Antibody Fv design against ribosomal protein bS6

The target is small ribosomal subunit protein bS6 from Candidatus Desantisbacteria.

Target sequence: MLRNYECVLVLDVVATDEEKEGIIQKIKEMLIQNQGEIEKVEEWGKRALAYSIKKKNEGNYLWLALKGNPELVKDMESYLKLNERILRHLILTRKVPAKIKIQKVKPKEMSANEQR

Starting Fv, with VH and VL each numbered sequentially: VH: QVQLVESGGGVVQPGRSLRLSCAASGFTFRVIDMHWVRQAPGKGLEWVALISYNSNNIYYADSVKGRFTISRDNSKNTVYLQVNTLRAEDTALYYCARGNPFVSSGDRGSLDYWGQGTLVTVSS VL: QSVLTQPPSVSAAPGQMVTISCSGSSSNIGSNGVSWYQHLPGTAPKLLIYDNSKRRSGIPDRFSGSKSGTSVTLGITGLQTGDEADYYCGTWDSSSDTAVFGGGTKLTVL

The two are predicted to dock like this:
């Protein structure tokens, strides 16, 4: 059973273009394994963080609308937690189709308990 | 580093066939859509064909439908273009190009890396 | 006849600004992200802008893109002689299930 997700990634601003592309390609590998796809990619750009994360005060934001089976979340969580260039991530289920859910996730809601 | 290296071009007579190849390296080929684009002498860019990463979605320009076949071998990191029943108007530099990984599956027209091309000349 | 319409040429002096337009329809520019390519003589085409306005990594911010309805515009400020090239817009056309390019615009820097 395929479900709709959105994912916000806060990348270290020092991440190279090669590193950022590698993250996207790895997510695509997990999507293939979980019968999924990327429905939309939005680059929100560099933003100041409401709270310091790993001693950083800014990050590059990337938003993804995804479709996949429920195992996708487990695979993504495992990868995203281990990638040193990803300061924070948030994966949410969506109840509406990706094409009509275009809302920005506020940064402070993502970092409430992920310090340290 | 992403590299795309085309080969298989040459001079052929009308009605003959060629097989073009594009060897890819520096990226995870099996998750990336691949394209062929051509440019005839003195003309602009003309998109030719697209094959999705898993070969399930294949599209052609009207000018080549029924004569050209795109395929890929993910174990060899290679995309192919079989060009059959060649005509004079198929004379062009044929580029291999990579689908942009930063766009959605619905934005198939973005090509972020291109090879240097292989020349096909159809002359009688 | 290109599906997407571009002016055949534009020119401006070094240091000046130029814009290049690209017009299409609801089935292409109106529905899908647009890319801009620079094609210098003797080289492969180079992606500058994708998804209407996003610069590819390494492209200077003097290159910009925008969309209005079924038209897009590439802007180039601070023109340099090295910018002299052919410029193409490209996108997906959902009605024909093909990628399409504009006819190209030759930029001359005088």
């Amino acid at each position: 059973m395929l479900r709709n997700y959105e994912c916000v990634l806060v990348l270290d601003v020092v991440a190279t273009d090669e590193e950022k592309e590698g993250i996207i390609q790895k997510i695509k590998e997990m999507l293939i394994q979980n019968q999924g796809e990327i429905e939309k990619v939005e680059e929100w750009g560099k933003r100041a963080l409401a709270y310091s994360i790993k001693k950083k005060n800014e990050g590059n934001y990337l938003w993804l609308a995804l479709k996949g089976n429920p195992e996708l979340v487990k695979d993504m969580e495992s990868y995203l937690k281990l990638n040193e260039r990803i300061l924070r991530h948030l994966i949410l289920t969506r109840k509406v189709p990706a094409k009509i859910k275009i809302q920005k996730v506020k940064p402070k809601e993502m970092s409430a308990n992920e310090q340290r | 580093q992403v590299q795309l290296v085309e080969s298989g071009g040459g001079v052929v007579q009308p009605g003959r066939s060629l097989r073009l190849s594009c060897a890819a390296s520096g990226f995870t080929f099996r998750v990336i859509d691949m394209h062929w684009v051509r440019q005839a002498p003195g003309k602009g860019l003309e998109w030719v064909a697209l094959i999705s990463y898993n070969s399930n979605n294949i599209y052609y320009a009207d000018s080549v439908k029924g004569r050209f076949t795109i395929s890929r071998d993910n174990s060899k990191n290679t995309v192919y273009l079989q060009v059959n029943t060649l005509r004079a108007e198929d004379t062009a530099l044929y580029y291999c190009a990579r689908g942009n990984p930063f766009v959605s599956s619905g934005d198939r027209g973005s090509l972020d890396y291109w090879g240097q091309g292989t020349l096909v000349t159809v002359s009688s | 006849q290109s599906v997407l319409t571009q002016p055949p040429s534009v020119s401006a002096a070094p240091g000046q600004m130029v814009t290049i337009s690209c017009s299409g329809s609801s089935s292409n520019i109106g529905s899908n992200g647009v890319s801009w390519y620079q094609h210098l003589p003797g080289t492969a085409p180079k992606l500058l802008i994708y998804d209407n306005s996003k610069r590819r990594s390494g492209i200077p911010d003097r290159f910009s893109g925008s969309k209005s309805g079924t038209s897009v515009t590439l802007g180039i400020t601070g023109l340099q002689t090295g910018d002299e090239a052919d410029y193409y817009c490209g996108t997906w056309d959902s009605s024909s299930d093909t990628a399409v390019f504009g006819g190209g615009t030759k930029l001359t820097v005088l």

All structures and effects described here are a model's predictions and have not been verified by experiment.

The first mutant has tryptophan in place of VH Phe102 and tyrosine in place of VH Ser104, both in CDR-H3. Phe102 lies against Lys20, Glu21 and Ile24 on a target helix, while Ser104 grazes the target strand at Ile38, Glu39 and Lys40. The modelled interaction gets weaker. No reliable binding position emerges, perhaps because the larger side chains crowd the site.

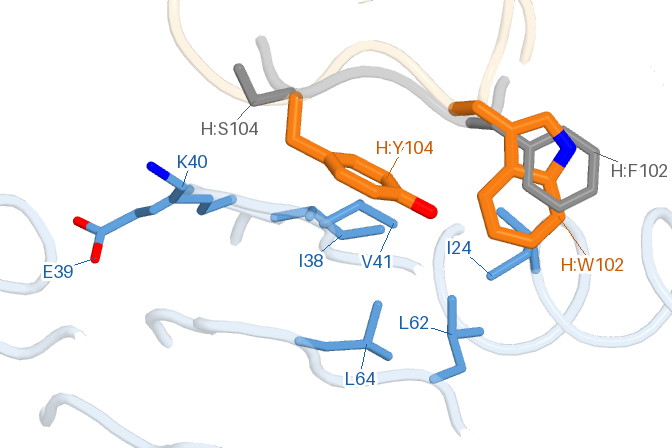
VH Trp102 and Tyr104 laid onto the starting complex near target Ile24 and Ile38 to Val41, with old side chains gray, new ones orange and target residues blue. The close-ups each come from a single predicted structure, whose polar contacts are dashed; the text counts only contacts that most of the models share.

Next comes tyrosine alone in place of VH Phe102, adding a hydroxyl to the ring that meets target Lys20, Glu21 and Ile24. The result is a large predicted loss. The model cannot place the Fv with confidence; possibly the hydroxyl is poorly accommodated with the loop as it stands.

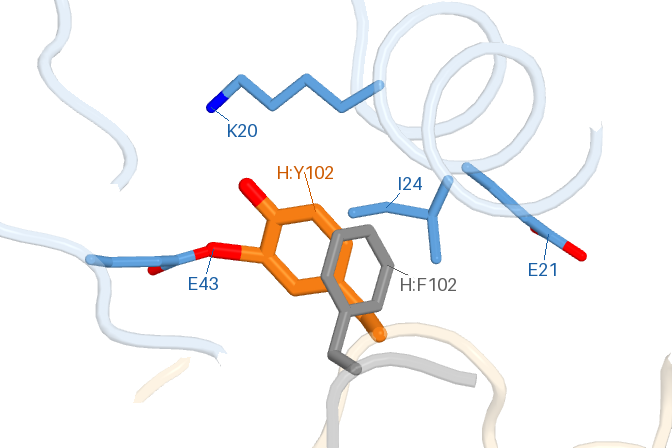
Tyrosine in place of VH Phe102, with target Lys20, Glu21, Ile24 and Glu43.

Proline in place of VH Ser104 alters the residue that skims target Ile38 to Lys40. This is predicted to impair binding, and the placement is again uncertain. Proline restricts the backbone, which may not suit the starting loop.

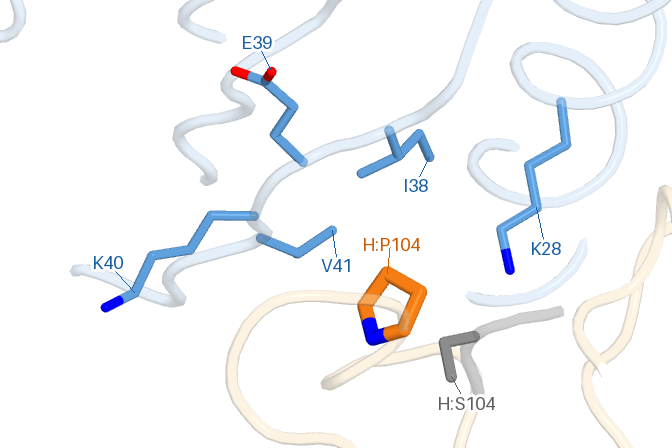
Proline in place of VH Ser104, with target Lys28 and Ile38 to Val41.

Another mutant combines tyrosine in place of VH Val31 with alanine in place of VL Asp51. Val31, in CDR-H1, nestles among target Gln25, Lys28, Glu29 and Ile32, whereas Asp51 has no lasting contact. The modelled interaction gets much weaker, with no dependable arrangement of the complex. A bulky ring in valine's space is the likelier cause, though the replacements are not tested separately.

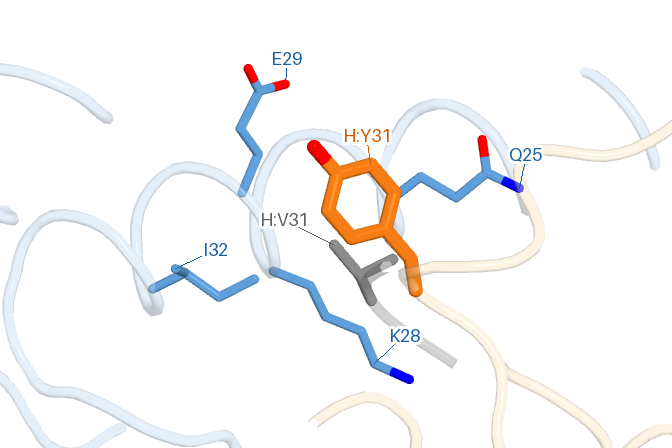
Tyrosine in place of VH Val31, with target Gln25, Lys28, Glu29 and Ile32.

Tyrosine in place of VH Val31 is then tried with serine in place of VH Arg30 and proline in place of VL Tyr50. Besides Val31's helix contacts, this involves Arg30's salt bridge to target Glu29 and a hydrogen bond from Tyr50, a framework residue, to target Glu43. A large predicted loss follows, and the Fv finds no clear position. Serine and proline cannot reproduce those polar links, but any of the replacements could be responsible.

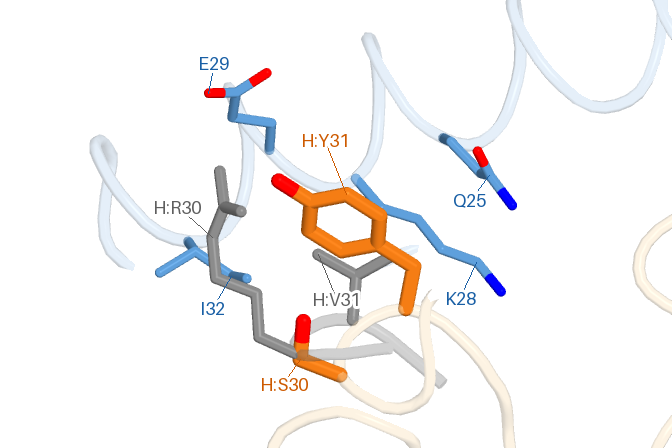
VH Ser30 and Tyr31, with target Gln25, Lys28, Glu29 and Ile32.

Glutamate in place of VH Arg30 reverses the charge of the residue paired with target Glu29. It is predicted to impair binding severely. No trustworthy complex results, probably because an attraction has become a repulsion between carboxylates.

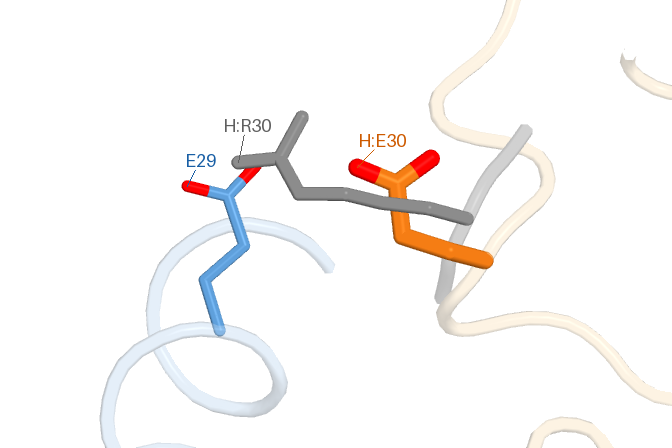
Glutamate in place of VH Arg30, with target Glu29.

The next mutant has proline in place of VH Thr28 and glutamine in place of VH Arg30, the partner of target Glu29. Thr28 touches Glu29 too, and hydrogen-bonds to target Gln25 through both backbone and side chain. The modelled interaction is far weaker, and its geometry is unresolved. Proline lacks a backbone NH and glutamine lacks a charge, so both may give up useful interactions.

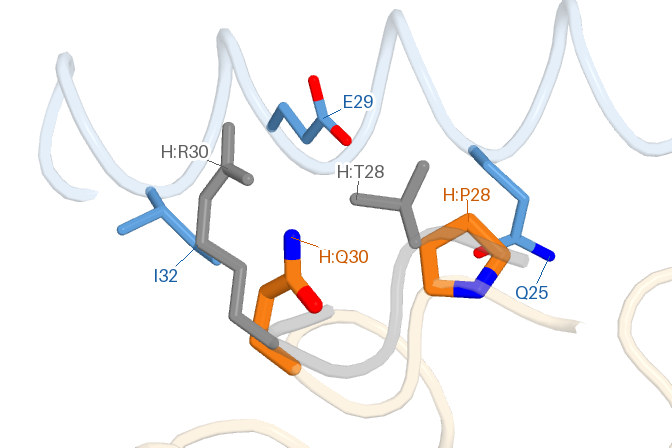
VH Pro28 and Gln30, with target Gln25, Glu29 and Ile32.

Valine in place of VH Pro101 is paired with tyrosine in place of VH Phe102. Pro101 rests on target Glu21, and Phe102 on Lys20, Glu21 and Ile24. Together they are predicted to improve binding, and this becomes the best design so far. The Fv shifts: Val101 stays on Glu21, while Tyr102 keeps Glu21 and Ile24 and trades Lys20 for Glu43. VH Ser104 settles against target Glu39, VH Ser105 hydrogen-bonds to target Glu37, and the backbone of VH Gln1 bonds to target Glu18, though VL Ser57 stops resting on target Asp17. Since Tyr102 alone gives a large predicted loss, removing the proline probably lets the loop seat that ring differently.

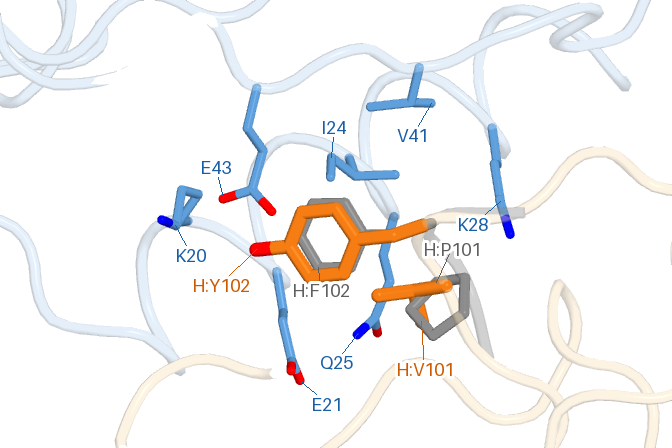
VH Val101 and Tyr102, with the earlier Fv superimposed on the mutant, near target Lys20, Glu21, Ile24 and Glu43.

On this background, proline is tried again in place of VH Ser104, which now lies against target Glu39. This time there is a predicted gain, and the replacement is carried forward. Pro104 spreads across target Ile38, Glu39 and Lys40. Target Lys28 gains a backbone hydrogen bond with VH Val31 and contact with VH Tyr53, while the bond from VH Ser105 disappears. The altered loop seems to present position 104 so that a compact ring fits the strand, which would explain why the same replacement now fares differently.

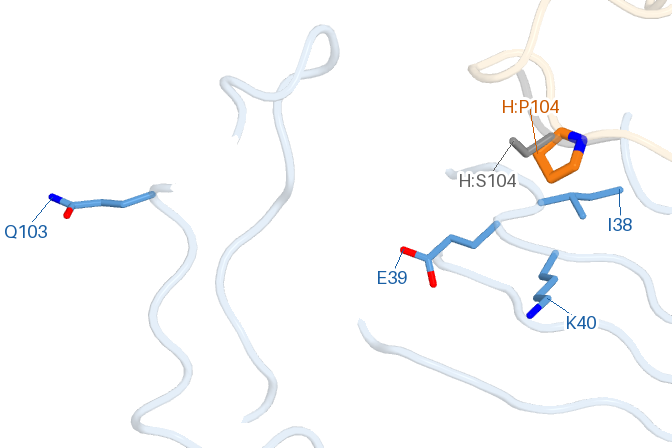
Proline in place of VH Ser104, with target Ile38, Glu39 and Lys40.

A further mutant has isoleucine in place of VH Thr28, phenylalanine in place of VH Ile32 and lysine in place of VH Gly106. Thr28 hydrogen-bonds to target Gln25, VH Ile32 leans on the same residue, and Gly106 has no persistent contact. The modelled interaction gets stronger, making this the best design so far. The Fv moves again. Ile28 gives up the side-chain hydrogen bond but keeps the backbone one, and covers target Gln25, Lys26 and Glu29. Phe32 stays on Gln25, and Lys106 only brushes target Glu39. Target Lys28 now makes its backbone bond with VH Val101 instead of VH Val31, and loses VH Tyr53. More nonpolar coverage of the helix may help, but no replacement can be credited individually.

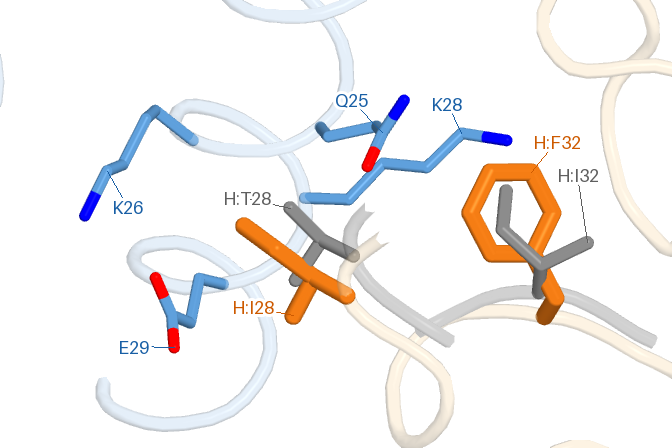
VH Ile28 and Phe32, with target Gln25, Lys26, Lys28 and Glu29.

Glycine in place of VH Asn56 and asparagine in place of VL Ser53 change CDR-H2 and CDR-L2 residues that make no regular contact with the target. Predicted binding is essentially unchanged, and neither is kept. The new residues also stay clear of the target, which probably explains this.

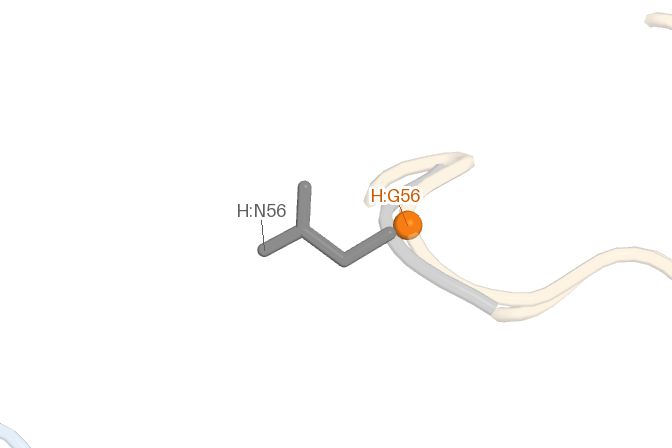
Glycine in place of VH Asn56, with no target residue near enough to draw.

Asparagine in place of VL Ser53 is also tried with lysine in place of VH Asn57, another residue off the interface. The modelled interaction stays about the same, so the best design so far stands. Neither new side chain engages the target, although VH Pro104 regains a contact with target Ile38 that had lapsed. The added charge is presumably too remote to matter.

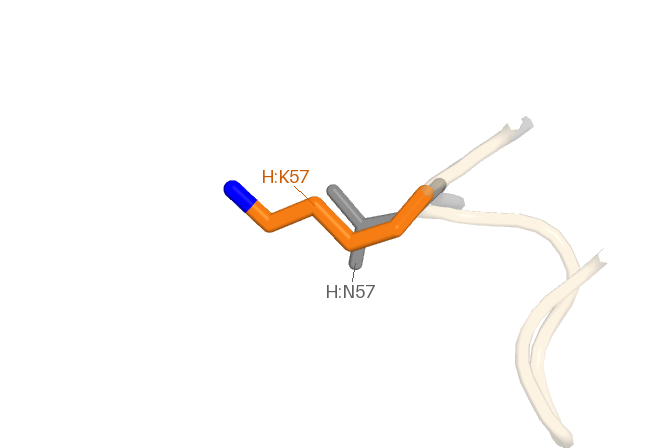
Lysine in place of VH Asn57, with no target residue in range.

The next mutant carries histidine in place of VH Tyr53, which touches target Ile32, and asparagine in place of VH Gly99, which has no stable contact. There is no clear predicted gain or loss, and the pair is not retained. His53 still meets Ile32 and Asn99 stays out of contact, suggesting that a smaller ring suffices at 53.

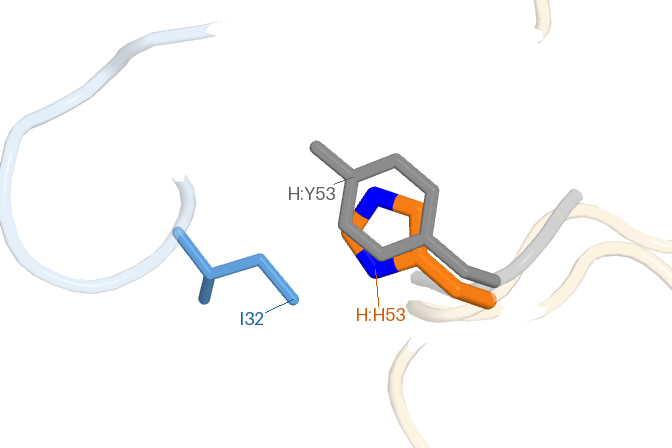
Histidine in place of VH Tyr53, with target Ile32.

Histidine in place of VH Tyr53 is then combined with isoleucine in place of VH Val31 and leucine in place of VH Pro104. The old residues touch, respectively, target Ile32, the Lys28, Glu29 and Ile32 patch, and Glu39. The modelled interaction gets much weaker. His53 keeps its contact, Ile31 adds target Gln25, and Leu104 lies on Ile38 instead of Glu39. VH Ile28 loses target Lys26, and VH Val101 loses its backbone bond to target Lys28. Because His53 was tolerated before, suspicion falls on extra bulk at 31 or the loss of proline's shape at 104.

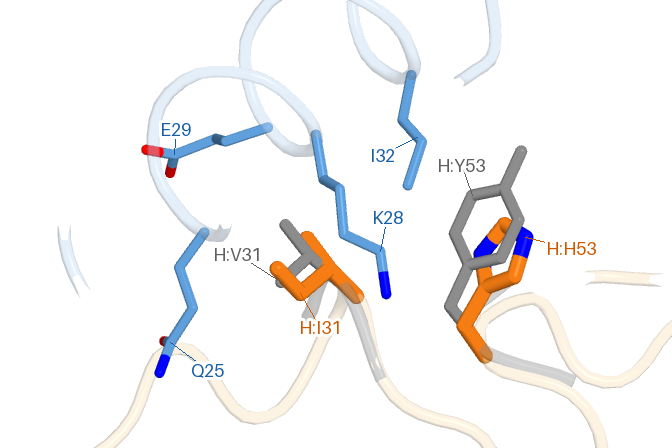
VH Ile31 and His53, with target Gln25, Lys28, Glu29 and Ile32.

Phenylalanine in place of VH Arg30 comes with methionine in place of VH Tyr113. Arg30 forms the salt bridge to target Glu29, and Tyr113 only just reaches target Glu21. The pair is predicted to impair binding. Phe30 lies against target Glu29 and Ile32, Met113 makes no consistent contact, and VH Ile28 slips off Glu29. The ring probably cannot compensate for the lost charge pair, although Met113 may contribute.

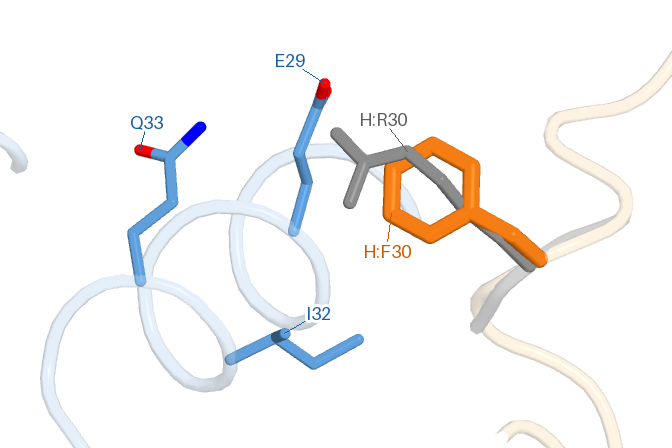
Phenylalanine in place of VH Arg30, with target Glu29, Ile32 and Gln33.

The best design overall carries VH Ile28, Phe32, Val101, Tyr102, Pro104 and Lys106, with VL unchanged. Its interface is modelled with confidence, and its predicted binding is far better than that of the starting Fv.

Final sequence: VH: QVQLVESGGGVVQPGRSLRLSCAASGFIFRVFDMHWVRQAPGKGLEWVALISYNSNNIYYADSVKGRFTISRDNSKNTVYLQVNTLRAEDTALYYCARGNVYVPSKDRGSLDYWGQGTLVTVSS VL: QSVLTQPPSVSAAPGQMVTISCSGSSSNIGSNGVSWYQHLPGTAPKLLIYDNSKRRSGIPDRFSGSKSGTSVTLGITGLQTGDEADYYCGTWDSSSDTAVFGGGTKLTVL

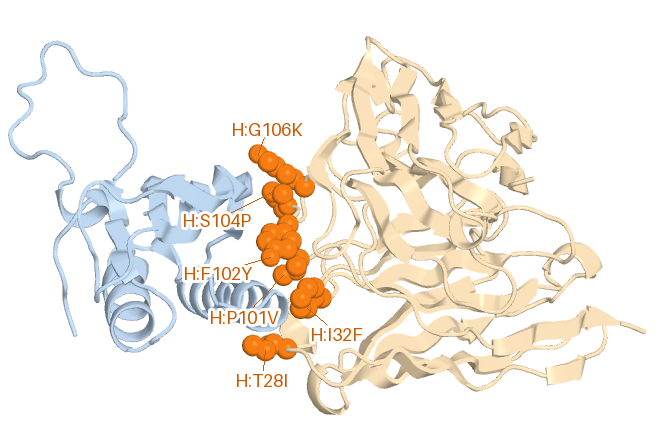
The final complex, with the target pale blue, the Fv pale orange and the replaced side chains as orange spheres.

Along the target helix, the predictions favor positive charges facing the glutamates, with VH Arg30 at Glu29 and VH Arg98 at Glu21. Around target Gln25 to Ile32, they favor nonpolar residues at VH 28 and 32, a backbone hydrogen bond from 28, a small valine at 31, and tyrosine or histidine at 53. In CDR-H3, they favor Val101 with Tyr102, covering target Glu21 and Ile24 and reaching Lys28 and Glu43, plus Pro104 against the strand at Glu39. VL Tyr50 and Ser57 supply hydrogen bonds to target Glu43 and Asp17.

The predictions argue against removing or reversing the charge at VH 30, and against introducing Tyr102 or Pro104 singly into the starting loop. Larger residues at VH 31 and 104 also look unfavorable, though they are only tested alongside other replacements. The changes tried at VH 56, 57 and 99 and VL 53, away from the target, offer no predicted gain.